A minibinder for a methylated-DNA-[protein]-cysteine S-methyltransferase DNA binding domain-containing protein

Let us begin with the surface the binder covers: two helices and the loop between them, carrying a patch of aliphatic side chains and a pair of acidic residues. It belongs to our target, a methylated-DNA-[protein]-cysteine S-methyltransferase DNA binding domain-containing protein from Bacillaceae.

The target sequence is: MTQDFKQQVIQIVTSIPSGEWISYGDVAVLAGRPRAARAVSSILKREGDALPWHRVVAKGGRISIKEPELRRIQIQKLESEGLVISRSGAIM

The starting binder, 83 residues long, is: NIPKKFTAEELKEIFAELAEKAKGNPFLLVYRIKGFLRRNREYIDKELFVKLGLEFLEEHLKELGIPEEEIKAHKNSLEILIQ

The two are predicted to dock like this:
């Protein structure tokens, strides 16, 4: 159900510890809609800082946000949690 | 040079450790099981891992009181994640 999916996305993302990350696709699978990675992204954008949205990235740890300020903020938050981001924009 | 595979007993101990670190969160447990396979795939008989992982997931979530329908959903997620 649509309500169940959003609530599960929120629950999953909230549970990711500081210093760890998960992909949009894996959140979608865990939340019961394997093909819905874009919907995960939309939920995170709408929820904003109520969730640790910065811990959700593209497959392989790639930082995929294109808007420059949000991209920089995500990288900064991940670095503050002890993660190292390559010059190409991937979590190492 | 042929890497030795984890035994069934070693895998059961590993699943128990992953469950302890997940602290009763079934989404984290599924995610950590997937991560272990990805990091250790050359030491893992995948068929044995999947069988034991699904058995462990069902038993552990049942002990936590997770409803059967949710357990089935978590098992399905694991199967998809480790394809």
């Amino acid at each position: 159900m649509t309500q169940d999916f959003k609530q599960q996305v929120i629950q999953i993302v909230t549970s990711i510890p500081s210093g760890e990350w998960i992909s949009y696709g894996d959140v979608a699978v865990l939340a019961g809609r394997p093909r819905a990675a874009r919907a995960v992204s939309s939920i995170l954008k709408r929820e904003g800082d109520a969730l640790p949205w910065h811990r959700v990235v593209a497959k392989g740890g790639r930082i995929s946000i294109k808007e420059p300020e949000l991209r920089r903020i995500q990288i900064q938050k991940l670095e503050s949690e002890g993660l190292v981001i390559s010059r190409s924009g991937a979590i190492m | 040079n042929i890497p030795k595979k984890f035994t069934a007993e070693e895998l059961k101990e590993i699943f128990a450790e992953l469950a302890e670190k997940a602290k009763g969160n079934p989404f984290l447990l599924v995610y950590r099981i997937k991560g272990f396979l990805r990091r250790n795939r050359e030491y893992i008989d995948k068929e044995l891992f999947v069988k034991l992982g699904l058995e462990f997931l069902e038993e552990h979530l049942k002990e936590l009181g997770i409803p059967e329908e949710e357990i089935k959903a978590h098992k399905n997620s694991l199967e998809i994640l480790i394809q």

The binder meets this surface with its second and fourth helices. Every structure here, and every verdict on whether a mutation helps, hurts or makes no difference, is computed rather than measured. We compare each variant with the running best, which at first is the starting design.

Variant 1. Ser77→Asp is predicted to leave the design a far weaker binder. In helix 4, the serine donates a hydrogen bond to the backbone of target Val29 and rests against target Leu30. With aspartate, the binder cannot be reliably placed on the target. A likely reason is that a carboxylate cannot donate that bond and sits poorly beside a leucine.

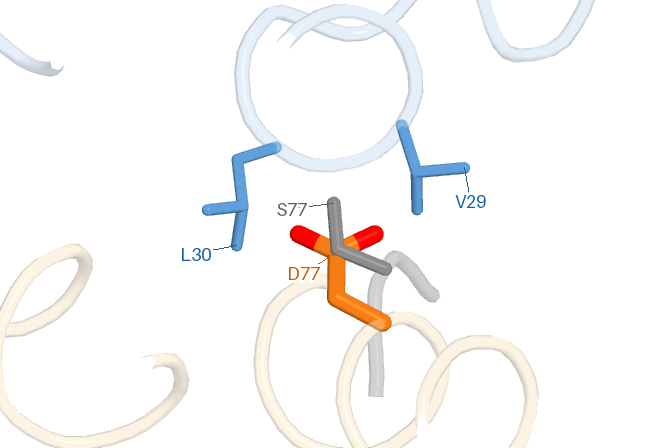
Ser77→Asp beside target Val29 and Leu30, with the old side chain in gray, the new one in orange and the target's residues in blue. In every panel, a dashed line is a polar contact in that particular model; the description keeps to bonds found in a majority of the models.

Variant 2. The Ile80→Ser variant is set against the running best, and its predicted binding is far inferior. One turn along helix 4, the isoleucine covers target Val29 and Pro34. Serine, small and polar, probably cannot replace that hydrophobic cover, and no dependable complex emerges.

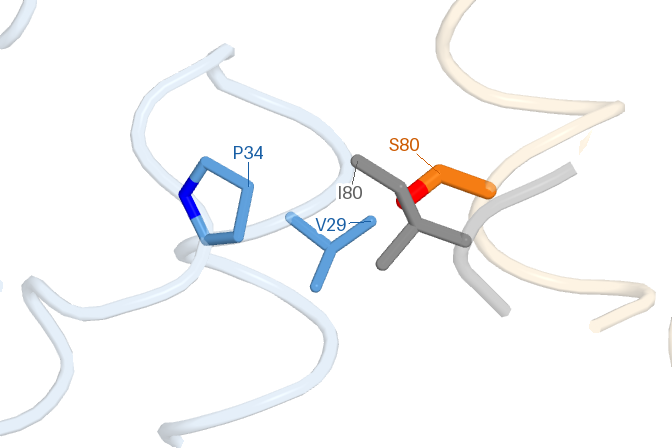
Ile80→Ser, with target Val29 and Pro34.

Variant 3. Phe27→Leu, compared with the running best, produces much looser computed binding. From helix 2, the ring spreads over target Gln8, Gln11, Ile12 and Leu30. With leucine the binder's position becomes uncertain, which suggests that this site needs the ring's size and shape as well as its hydrophobicity.

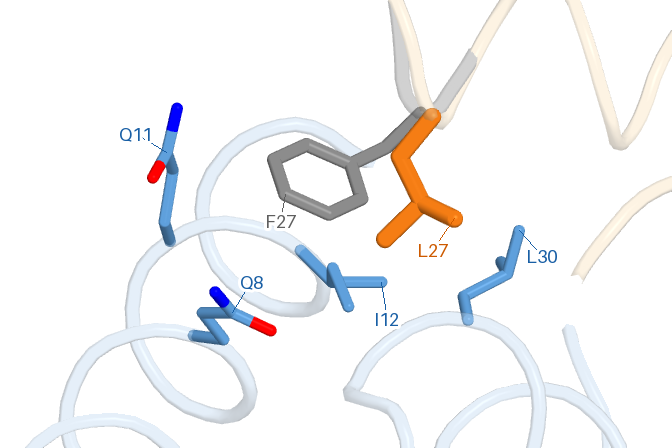
Phe27→Leu laid onto the earlier design's pose, with target Gln8, Gln11, Ile12 and Leu30.

Variant 4. Leu28→Lys leaves us, by prediction, with about as good a binder. This helix 2 leucine only grazes target Ser15, whereas lysine lies against target Pro17, and the binder shifts. Binder Phe27 trades target Ile12 for Ser15, and binder Val30 loses target Leu30. Binder Tyr31 also reaches target Ser15 and moves its hydrogen bond from the backbone of target Trp21 to that of Ile12. Gains and losses seem to cancel, and the leucine stays.

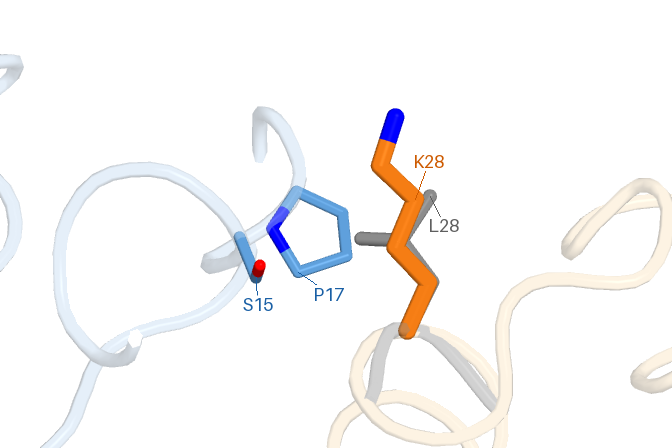
Leu28→Lys, with the old binder laid onto the new pose, beside target Ser15 and Pro17.

Variant 5. We set Leu81→His against the running best and find its modelled binding far inferior. Leucine, in helix 4, nestles against target Asp26, Val29 and Leu30. Histidine gives no trustworthy arrangement, perhaps because a rigid, polar ring fits this largely aliphatic spot badly.

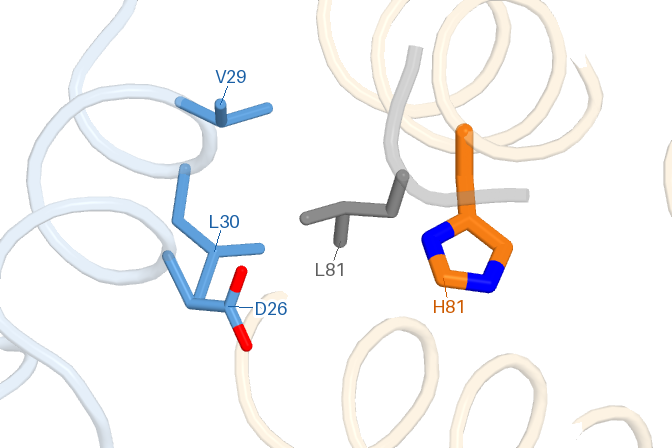
Leu81→His superimposed on the earlier design's pose, with target Asp26, Val29 and Leu30.

Variant 6. Leu81→Trp produces much looser predicted binding than the running best. The leucine's fit against target Asp26, Val29 and Leu30 again gives way to an uncertain placement. Tryptophan offers plenty of hydrophobic surface, so its bulk is the likelier problem.

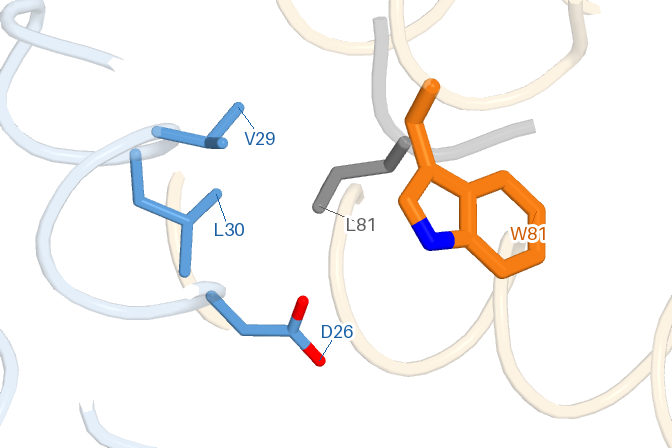
Leu81→Trp laid onto the earlier design's pose, with target Asp26, Val29 and Leu30.

Variant 7. Tyr31→Met is expected to leave a roughly equal binder. Methionine keeps this helix 2 position in contact with target Ile22, Asp26 and Leu30, but gives up the hydrogen bond to the backbone of target Trp21. Binder Ile80 also loses target Pro34. The tyrosine's hydroxyl therefore looks dispensable, though the running best is unchanged.

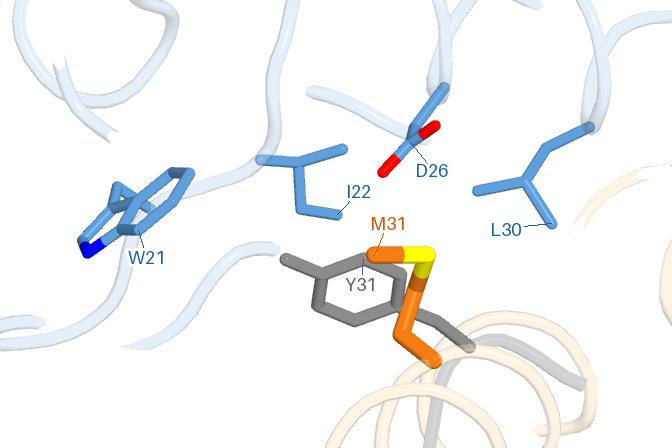
Tyr31→Met among target Trp21, Ile22, Asp26 and Leu30.

Variant 8. The Val30→Glu variant, set against the running best, is far inferior in computed binding. This helix 2 valine touches target Leu30, and with glutamate there is no clear docking. Burying a charge against that leucine is presumably costly.

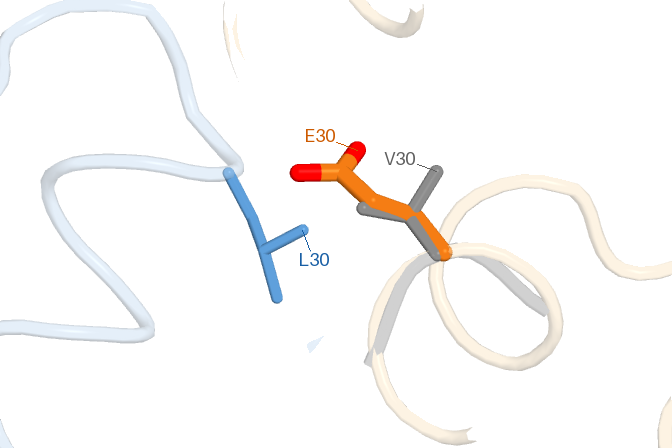
Val30→Glu overlaid on the earlier design's pose, with target Leu30.

Variant 9. Arg32→Ile produces much looser modelled binding. The arginine, in helix 2, forms a salt bridge with target Glu20. Isoleucine cannot, and losing that charge pair without a replacement may be why the complex becomes ill defined.

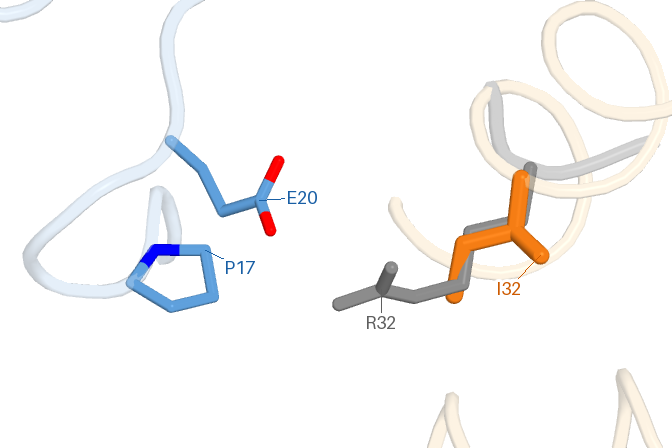
Arg32→Ile, with target Pro17 and Glu20.

Variant 10. Arg32→Phe leaves a binder predicted to be about as good as the running best. Phenylalanine also gives up the salt bridge and merely brushes target Glu20, while binder Ile80 loses target Pro34. But notice that binder Lys21 now pairs with that glutamate, which plausibly compensates. The arginine stays.

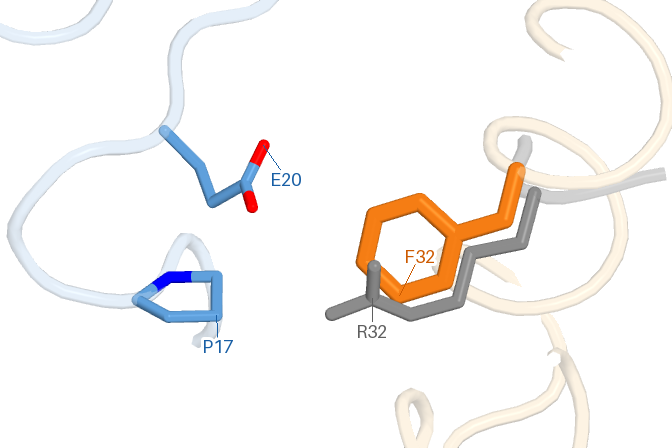
Arg32→Phe, with target Pro17 and Glu20.

Variant 11. We set Tyr31→Ile against the running best and find its predicted binding far superior. Isoleucine keeps target Ile22 and Leu30, and lets go of target Asp26 and the Trp21 backbone. Binder Arg38 steps in, lying against that tryptophan, hydrogen bonding to its backbone and taking over target Glu20 from binder Arg32. Meanwhile, binder Ser77 loses its hydrogen bond and binder Ile80 loses target Pro34. A compact, branched side chain may admit Arg38 in a way that the longer tyrosine and methionine do not. This becomes the running best.

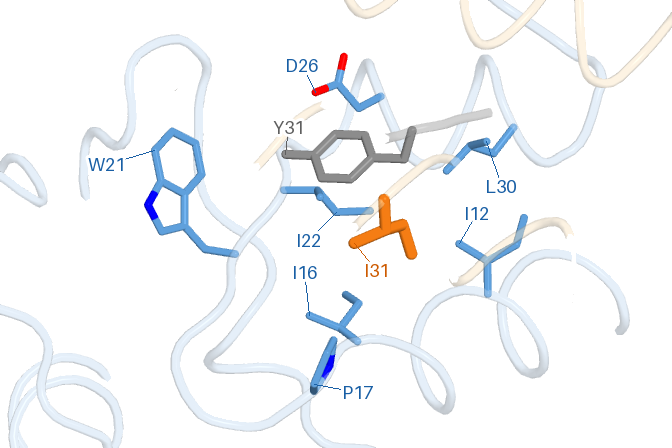
Tyr31→Ile among target Ile12, Ile16, Pro17, Trp21, Ile22, Asp26 and Leu30.

Variant 12. Leu81→Val, compared with this new running best, produces tighter computed binding. Valine retains target Asp26 and Val29, while both it and binder Ile31 lose target Leu30. Lost contacts alone do not explain a gain, although a cramped site would fit the histidine and tryptophan results too. We carry the valine forward.

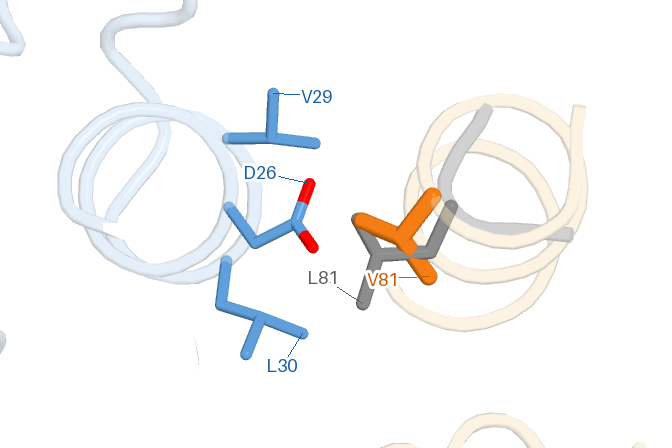
Leu81→Val, with target Asp26, Val29 and Leu30.

Variant 13. Phe27→His is predicted to leave a far weaker binder. In the running best, phenylalanine spans target Ile12 and Leu30, while histidine reaches only Ile12. Taken with the leucine variant, this suggests that the position needs a side chain both large and nonpolar.

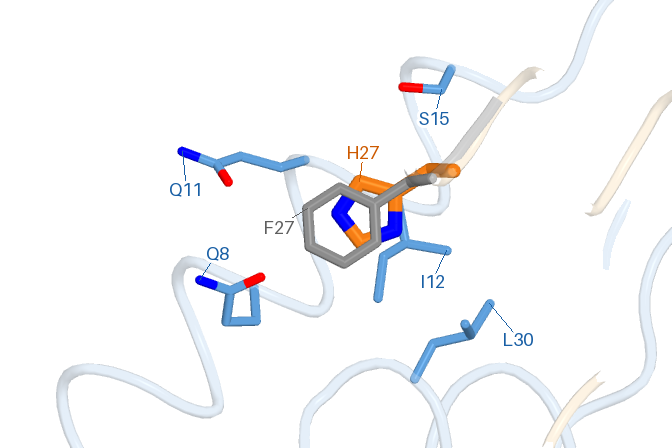
Phe27→His among target Gln8, Gln11, Ile12, Ser15 and Leu30.

Variant 14. The Arg32→Trp variant is set against the running best, and its modelled binding is inferior. By now the arginine only skims target Pro17, whereas tryptophan presses on both Pro17 and Glu20 of the target. The added contact does not pay, possibly because it crowds the glutamate while removing a nearby positive charge.

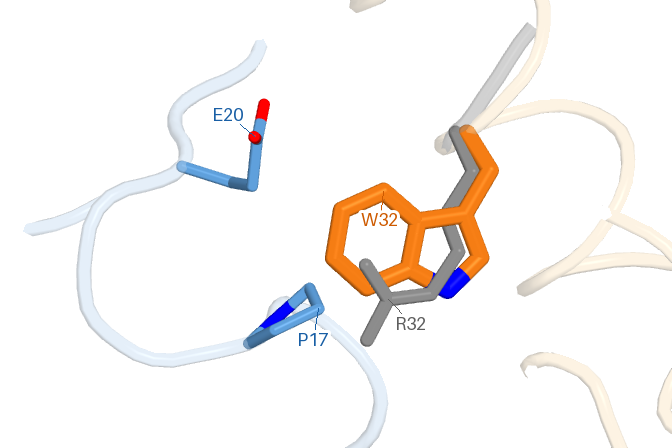
Arg32→Trp, with target Pro17 and Glu20.

Variant 15. Lys34→Ala produces much looser predicted binding. This helix 2 lysine forms a salt bridge with target Asp26, and alanine makes no lasting contact with the target. That charge pair appears to be a major anchor.

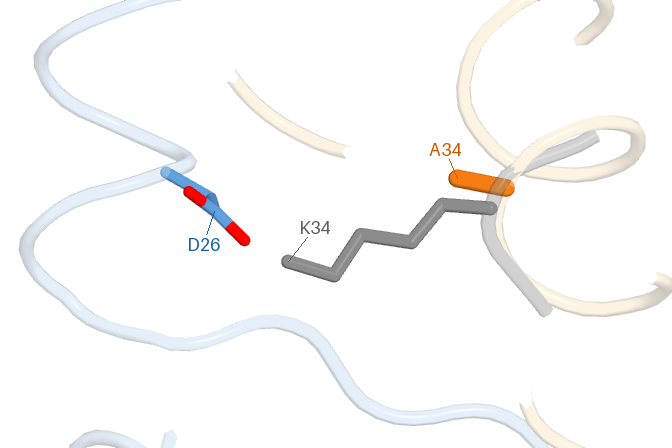
Lys34→Ala, with target Asp26.

Variant 16. Leu28→Ala is expected to leave the design a stronger binder. Leucine at this stage leans on target Ser15 and Pro17, while alanine hardly reaches the serine. Yet binder Ile31 gains target Ile16 and Leu30, and binder Arg32 settles against target Pro17. Trimming the side chain, which lysine did not do, probably lets helix 2 sit closer. We keep the alanine.

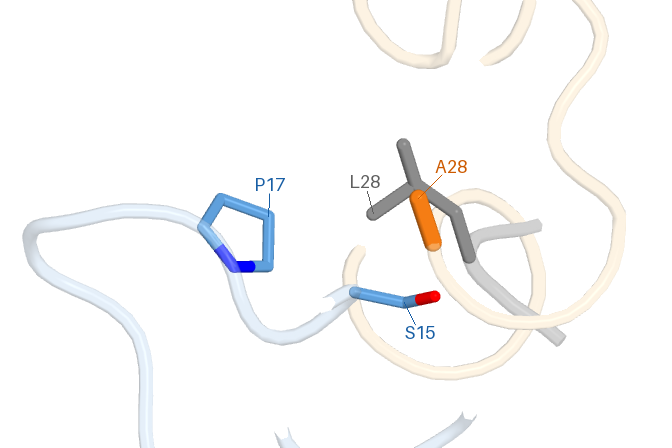
Leu28→Ala, with target Ser15 and Pro17.

That brings us to the best design overall, Leu28→Ala/Tyr31→Ile/Leu81→Val. Its predicted binding is far better than the starting design's, and its interface is modelled with confidence.

Its sequence is: NIPKKFTAEELKEIFAELAEKAKGNPFALVIRIKGFLRRNREYIDKELFVKLGLEFLEEHLKELGIPEEEIKAHKNSLEIVIQ

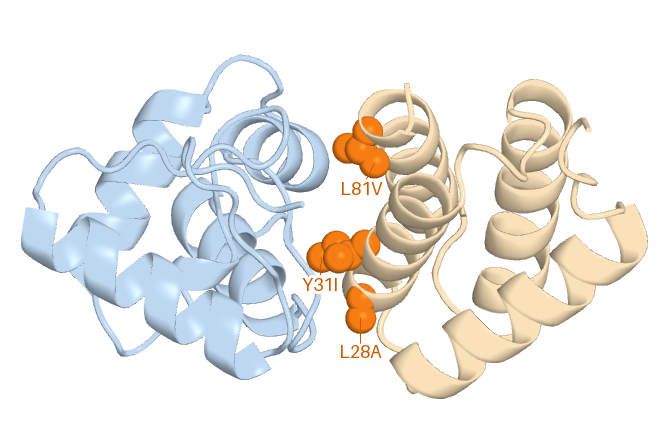
The whole final complex, with the target in pale blue, the binder in pale orange and the side chains that differ from the start as orange spheres.

So what does this target want from a binder? The predictions favor a well-fitted hydrophobic center over target Ile12, Ile16, Ile22, Val29 and Leu30. Binder helix 2 supplies the large nonpolar ring of Phe27 and the compact, branched Val30 and Ile31, with a small Ala28 alongside. Helix 4 adds an uncharged Ser77 and the aliphatic Ile80 and Val81.

Around that center, the predictions favor positive partners for the target's acids. Binder Lys34 pairs with target Asp26, while the partner of target Glu20 can vary and ends up as binder Arg39. Binder Arg38 hydrogen bonds to the backbone of target Trp21, and binder Asn25 to target Ser15, though no variant tests positions 25, 38 or 39 directly.

In the binder, the predictions disfavor acids at 30 and 77, a small polar residue at 80, rings at 81, leucine or histidine at 27, isoleucine or tryptophan at 32, and removal of the lysine at 34. At 28, 31 and 81 they favor smaller side chains, even though each touches less of the target than the one it replaces.